# A nanobody against an acidobacterial PqqD family protein

The surface covered by this nanobody ran across several strands of the target and onto its helices, with hydrophobic side chains set among aspartates and arginines. The target was a PqqD family protein from an Acidobacteriota bacterium, possibly a single domain of it. All structures and outcomes here reflect a computer prediction of the interface, with nothing measured at the bench.

Target sequence: MAELRIADHAHSVRMDDQVIVADMRSGRYLGLDDVGARVWDLIGEGATRACIVERLSAEYDVAAGVLERDVQRLLQDLLRRRLVECAS

Starting nanobody: QVQLVESGGGSVQAGGSLRLSCAASGNTSSIKAFGWFRQAPGKEREGVAALRISRGSTYYADSVKGRFTVSLDNAKNTVYLQMNSLKPEDTALYYCAASVEDRPLIPIDDDEYNYWGQGTQVTVSA

Folding the sequences together gives this model.
Amino acid sequence: MAELRIADHAHSVRMDDQVIVADMRSGRYLGLDDVGARVWDLIGEGATRACIVERLSAEYDVAAGVLERDVQRLLQDLLRRRLVECAS
Amino acid sequence: QVQLVESGGGSVQAGGSLRLSCAASGNTSSIKAFGWFRQAPGKEREGVAALRISRGSTYYADSVKGRFTVSLDNAKNTVYLQMNSLKPEDTALYYCAASVEDRPLIPIDDDEYNYWGQGTQVTVSA
Repeated sequence: MAELRIADHAHSVRMDDQVIVADMRSGRYLGLDDVGARVWDLIGEGATRACIVERLSAEYDVAAGVLERDVQRLLQDLLRRRLVECAS
Repeated sequence: QVQLVESGGGSVQAGGSLRLSCAASGNTSSIKAFGWFRQAPGKEREGVAALRISRGSTYYADSVKGRFTVSLDNAKNTVYLQMNSLKPEDTALYYCAASVEDRPLIPIDDDEYNYWGQGTQVTVSA
């Protein structure tokens, strides 16, 4: 699995259990709820997609299939927006 | 298609409260998130609150956090904005917006929203 990293132009601010992400290229924002904020943190720590799903499954009492689908959709959206990049 | 109709605007003294309502009709099952925006004269429209339906996650702009609350009545397909401790700087035309995009995020910017109401005026006097 390719490693993920937060793009250099993506800046973030934590607001309670949420993270607000700013794309410094466009000046646009998006919000990450508690689960999304945790995903963002794990990407910043160098976690793989599989590790993220494993870690979140241990942290949240949510059906595994729902959690995995939400994480996959979030990662794909962050990649599409170029806020997250594949490392090599 | 989705139609949104705001109500509840008006004039109030600083420190007062108002509750805005936004009734959704049409293909309401397609709605994934609601947002409240405002535009003061001479300023750009800004997001003030958002609610993602599937997880109930909410977002508030720093300027209104702790004073405004967004909520949803699914039975009535109506989203509310409770505005407490109002300040003159809250004076603006307030818009309700709806997103039908199935994305696992809280939409903040106006380009994340597909449908918009006509707006309701809120005026806060000193």

Residues are numbered sequentially along each chain, without an antibody numbering scheme. At the start, the binder's CDR2 met target Q18, I20, D33 and D34, while CDR3 followed the strand from target R28 to G31 and reached helical residues R73, L74 and R81. Each new design was made from, and compared with, the best one so far, called the working design.

## L105I

Binder L105, in CDR3, only grazed target G31, D77 and R81. With isoleucine in its place, computed binding went up. I105 rested against target L30, so branching closer to the backbone probably put its hydrophobic bulk nearer a suitable partner. The change entered the working design.

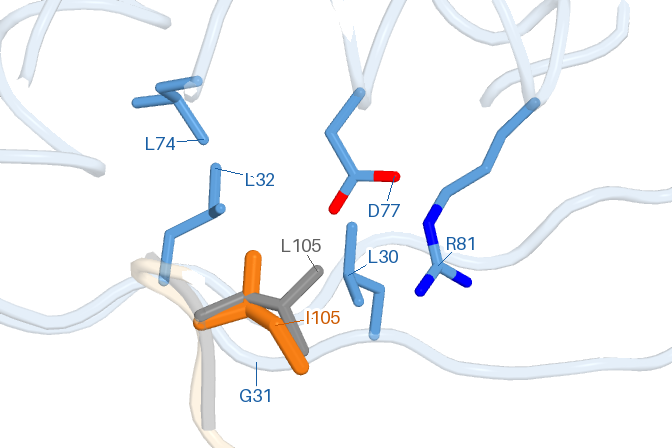
L105I near target L30, G31, L32, L74, D77 and R81, with the old side chain gray, the new one orange and target residues blue. The close-ups each come from a single predicted structure, whose polar contacts are dashed; the text counts only contacts that most of the models share.

## D102R

Binder D102, in CDR3, held target R73 through a salt bridge and a backbone hydrogen bond. Reversing its charge was computed to be unfavorable, and the aspartate stayed. R102 found a salt bridge with target D70 but placed positive charge beside R73, and binder R55 lost its bridge to target D33. The new pairing apparently could not repay those costs.

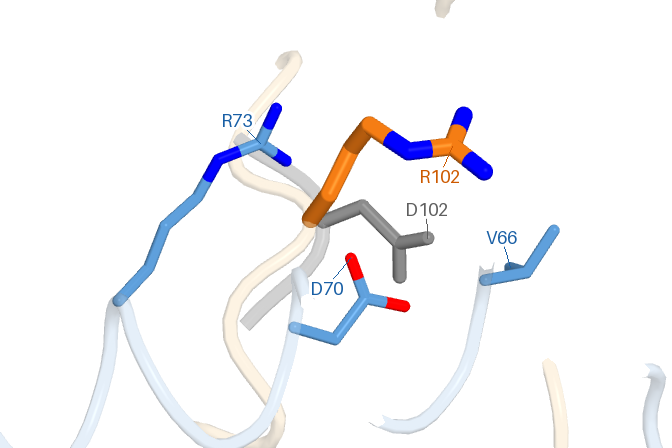
D102R with target V66, D70 and R73, the old binder laid onto the new pose.

## T58Y and D102H

This design changed CDR2 residue T58, whose backbone hydrogen-bonded to target Q18, along with D102, the partner of target R73. It ranked worse and was set aside. Y58 kept the backbone bond, and H102 lay against R73 and hydrogen-bonded to it, but formed no salt bridge. Losing the charge pair was a plausible cause, though the tyrosine may have contributed.

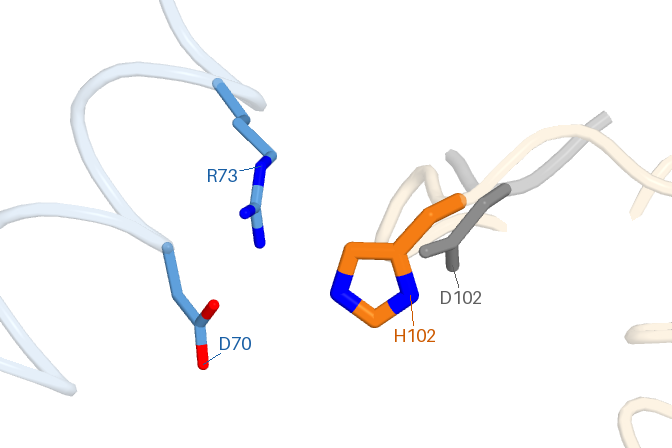
D102H beside target D70 and R73.

## R52K

In CDR2, binder R52 formed a salt bridge with target D33. Lysine left computed binding essentially unchanged, so the working design kept arginine. K52 made the same bridge while some contacts elsewhere shifted, suggesting that either positive side chain could serve this aspartate.

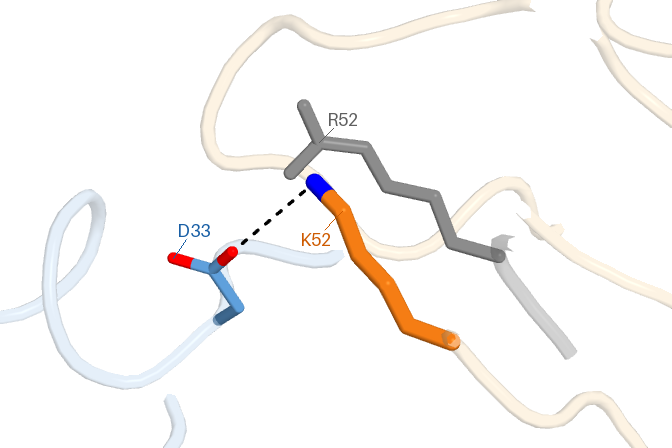
R52K next to target D33.

## S57R

Binder S57, also in CDR2, hydrogen-bonded to target D33. Arginine here was predicted to diminish binding sharply and was not kept. R57 gave up D33, instead lying against target Q18 and forming a salt bridge with target D17. The small serine probably suited the space beside D33 in a way that a long, charged side chain could not.

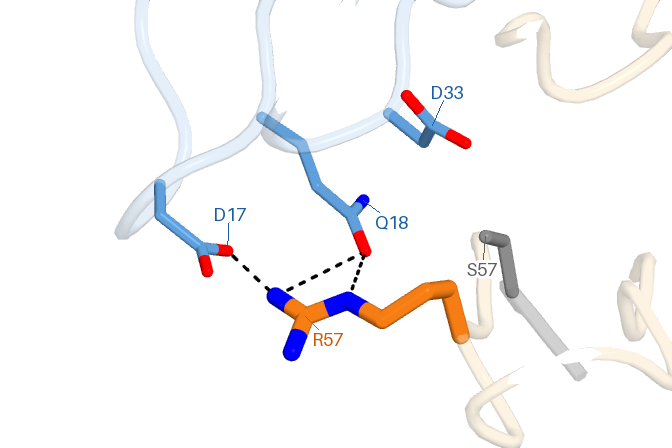
S57R among target D17, Q18 and D33.

## Y59G and D102F

Binder Y59, in CDR2, leaned on target I20, and binder D102 paired with target R73. With glycine and phenylalanine in these positions, the design came out far behind in the prediction and was dropped. The nanobody could not be placed reliably, leaving no new contacts to read. Removing a hydrophobic contact and removing a charge pair could each have hurt, and their shares could not be separated.

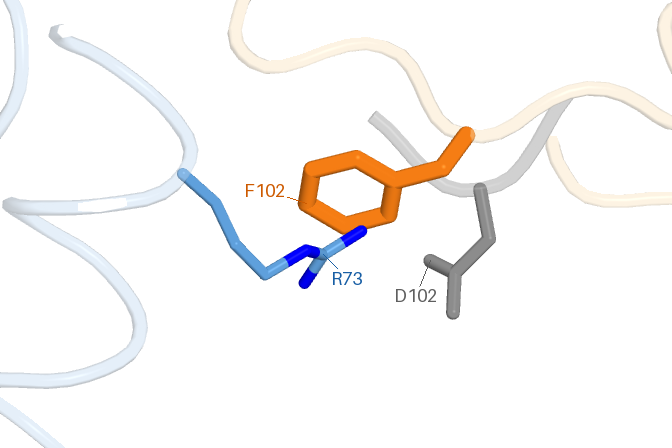
D102F near target R73, the variant laid onto the earlier design's pose.

## I106Y

Binder I106, in CDR3, sat against target G31 and D33 and made a backbone-to-backbone hydrogen bond with G31. On changing it to tyrosine, computed binding went down steeply, so isoleucine remained. No dependable binding arrangement emerged. Glycine lets a partner approach very closely, and the large ring may have been a poor fit where the two backbones met.

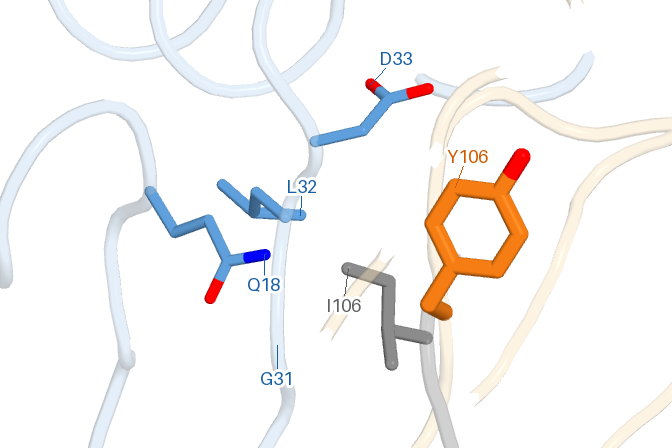
I106Y with target Q18, G31, L32 and D33.

## R55L

From CDR2, binder R55 made salt bridges to target D33 and D34. Leucine was computed to be strongly unfavorable and was discarded. The complex had no well-defined geometry, but a likely explanation was that a hydrocarbon side chain offered the neighboring carboxylates neither charge compensation nor hydrogen bonds.

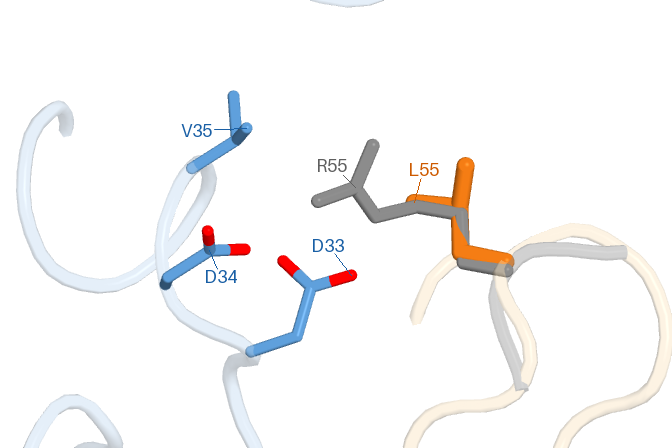
R55L facing target D33, D34 and V35, the variant laid onto the earlier design's pose.

## I108T and E112W

Both changes fell in CDR3, where I108 nestled among target I20, Y29, L30 and G31, and E112 formed a salt bridge with target R81. Together they ranked far worse, and neither was carried forward. The prediction settled on no trustworthy placement. Threonine brought a smaller, polar group to a hydrophobic patch and tryptophan removed a complementary charge, so either or both might have been responsible.

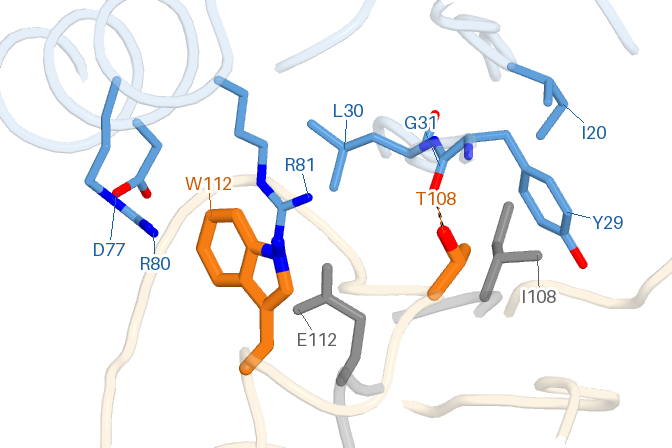
I108T and E112W with target I20, Y29, L30, G31, D77, R80 and R81.

## I106A

This design shortened binder I106, which lay over target G31 and D33, to alanine. The change was predicted to diminish binding greatly, and the working design stood. Again the nanobody's position was uncertain. Alanine can make the same backbone hydrogen bond in principle, so, taken with the tyrosine result, the site seemed to need a side chain of about isoleucine's size and shape.

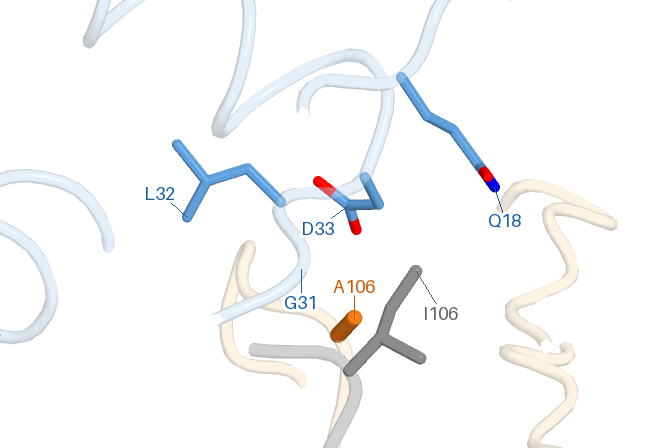
I106A alongside target Q18, G31, L32 and D33.

## D109E and D111Y

In CDR3, D109 touched target R28 and Y29 and hydrogen-bonded to the Y29 backbone, while D111 lay against R28 and formed a salt bridge with it. The double change came out about level in the prediction and was not adopted. E109 kept the hydrogen bond and the R28 contact. Y111 still touched R28 and traded the salt bridge for a hydrogen bond to target R81, so gains and losses may have balanced.

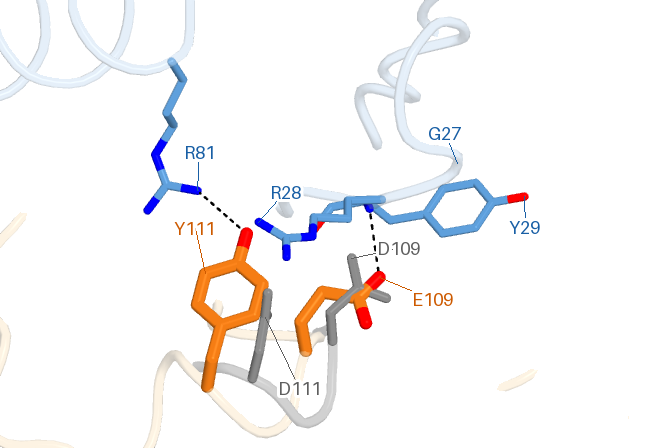
D109E and D111Y near target G27, R28, Y29 and R81.

## I108L

Binder I108, in its patch of target I20, Y29, L30 and G31, was changed on its own to leucine. Computed binding fell a long way, and isoleucine was retained. The variant gave no credible docking arrangement. Since leucine has the same size and similar hydrophobicity, the precise shape of isoleucine, or its influence on the loop backbone, probably mattered.

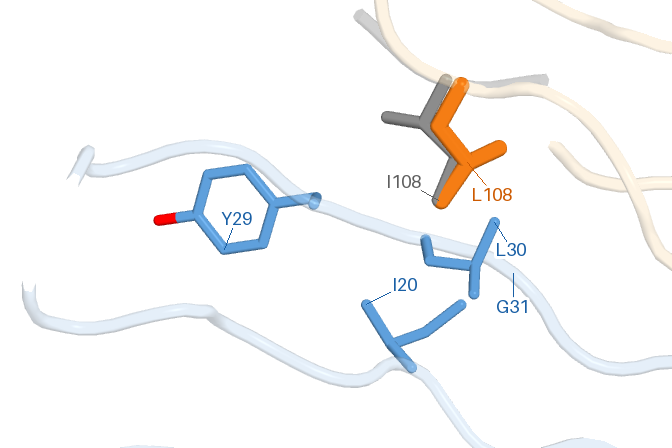
I108L against target I20, Y29, L30 and G31.

## Y59L

Here binder Y59, the aromatic partner of target I20, became leucine. The design came out behind in the prediction and was left aside. L59 still reached I20, while binder D109 gained a salt bridge with target R28 and lost its packing against target Y29. These contacts did not clearly explain the decline, though a broad ring may cover I20 better, which would also fit the earlier design containing glycine.

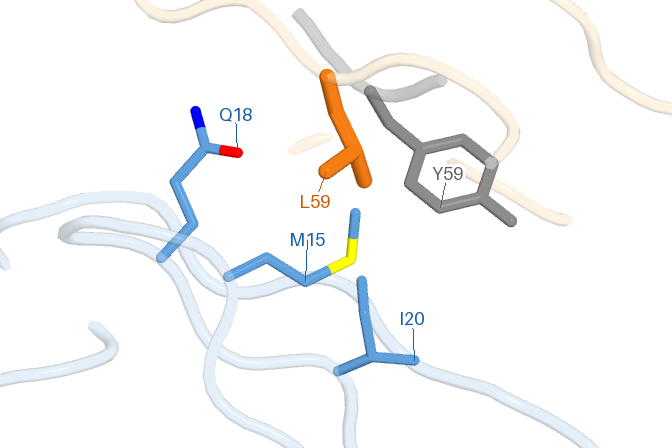
Y59L with target M15, Q18 and I20.

## K32H

Binder K32, in CDR1, had no persistent contact with the target. Histidine was predicted to boost binding and joined the working design. H32 made no lasting contact either, and some interactions elsewhere disappeared, including the salt bridge from framework K65 to target D16. The contacts did not account for the gain, which may have come indirectly through loop conformation or charge.

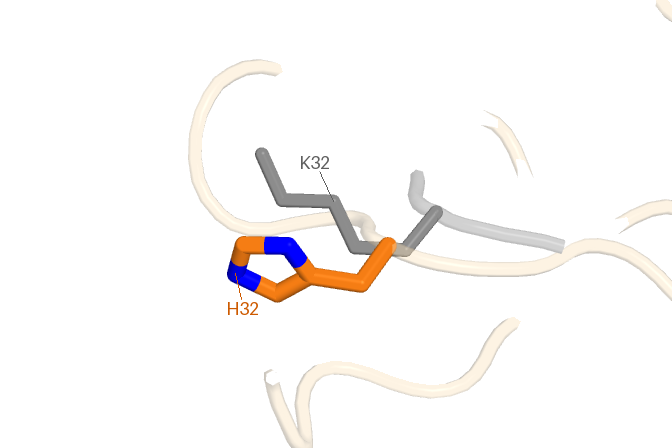
K32H, with no target residue close enough to be drawn.

## F34Y

Binder F34, another CDR1 residue, likewise lacked a consistent target partner. Tyrosine ranked about the same, and phenylalanine was kept. Y34 also stayed clear of the target, so its added hydroxyl presumably had little to offer the interface.

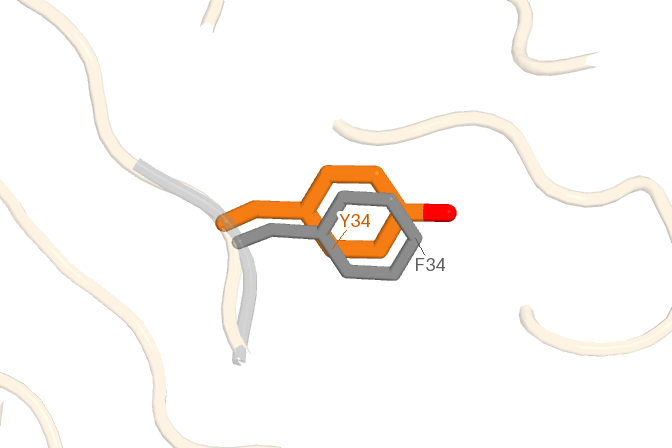
F34Y, with no target residue near enough to appear.

## T58V and R103P

Binder T58 hydrogen-bonded through its backbone to target Q18, and binder R103, in CDR3, held its positive charge near target R80 and R81. The pair of changes came out ahead in the prediction, and both were carried forward. V58 preserved the backbone bond, while P103 merely brushed target R73 and R81. Binder P104 gained a contact with target D77 and the K65 bridge to target D16 returned, although binder R52 now lay near the like charge of target R73. Relief of repulsion at position 103, perhaps with a stiffer loop, was a reasonable explanation, but neither change was tested alone.

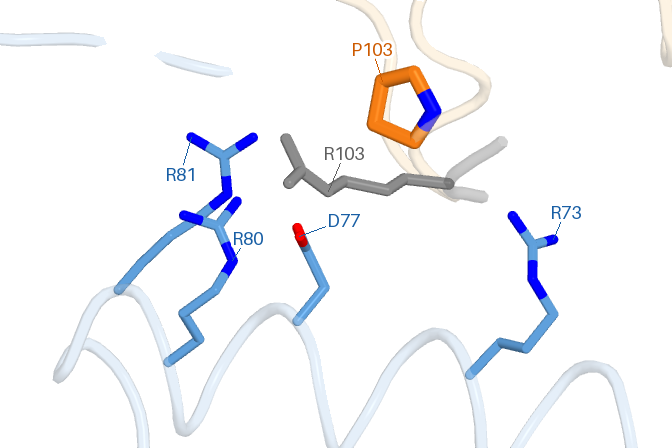
R103P beside target R73, D77, R80 and R81.

## The final design

The best design overall combined K32H, T58V, R103P and L105I. It ranked far better than the starting nanobody in predicted binding, and its modelled interface was moderately confident.

Final nanobody: QVQLVESGGGSVQAGGSLRLSCAASGNTSSIHAFGWFRQAPGKEREGVAALRISRGSVYYADSVKGRFTVSLDNAKNTVYLQMNSLKPEDTALYYCAASVEDPPIIPIDDDEYNYWGQGTQVTVSA

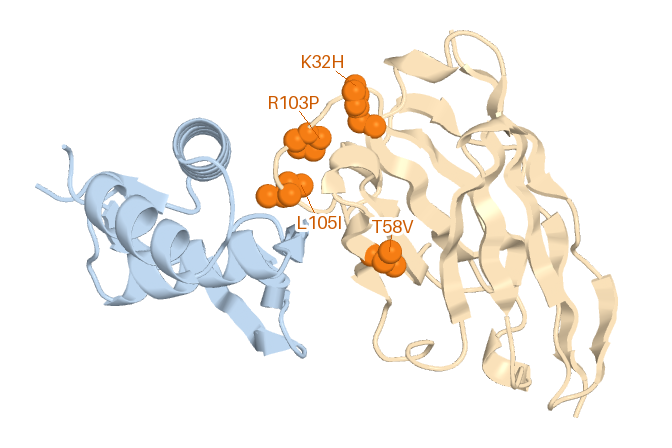
The final complex, with the target pale blue, the binder pale orange and side chains that differ from the start as orange spheres.

## What this target wants from a binder

The predictions favored a closely fitted hydrophobic center, with binder I105 against target L30, I106 over target G31, I108 among target I20, Y29 and L30, and the ring of Y59 on target I20. Around it they favored complementary polar groups. Target D33 and D34 were served by arginine at binder position 55, arginine or lysine at 52, and a small serine at 57. The target's arginines were met by acids, with binder D102 on R73, E112 on R81 and D111 on R28, although the last bridge could be traded away without evident cost.

By the same predictions, a binder should avoid resizing I106, reshaping I108 even to leucine, putting a long side chain such as arginine at 57, or removing the charges at 55 and 102. Positive charge facing target R73, and probably R80 and R81, also looked best avoided. Histidine at binder position 32 was favored too, for reasons the modelled contacts did not reveal.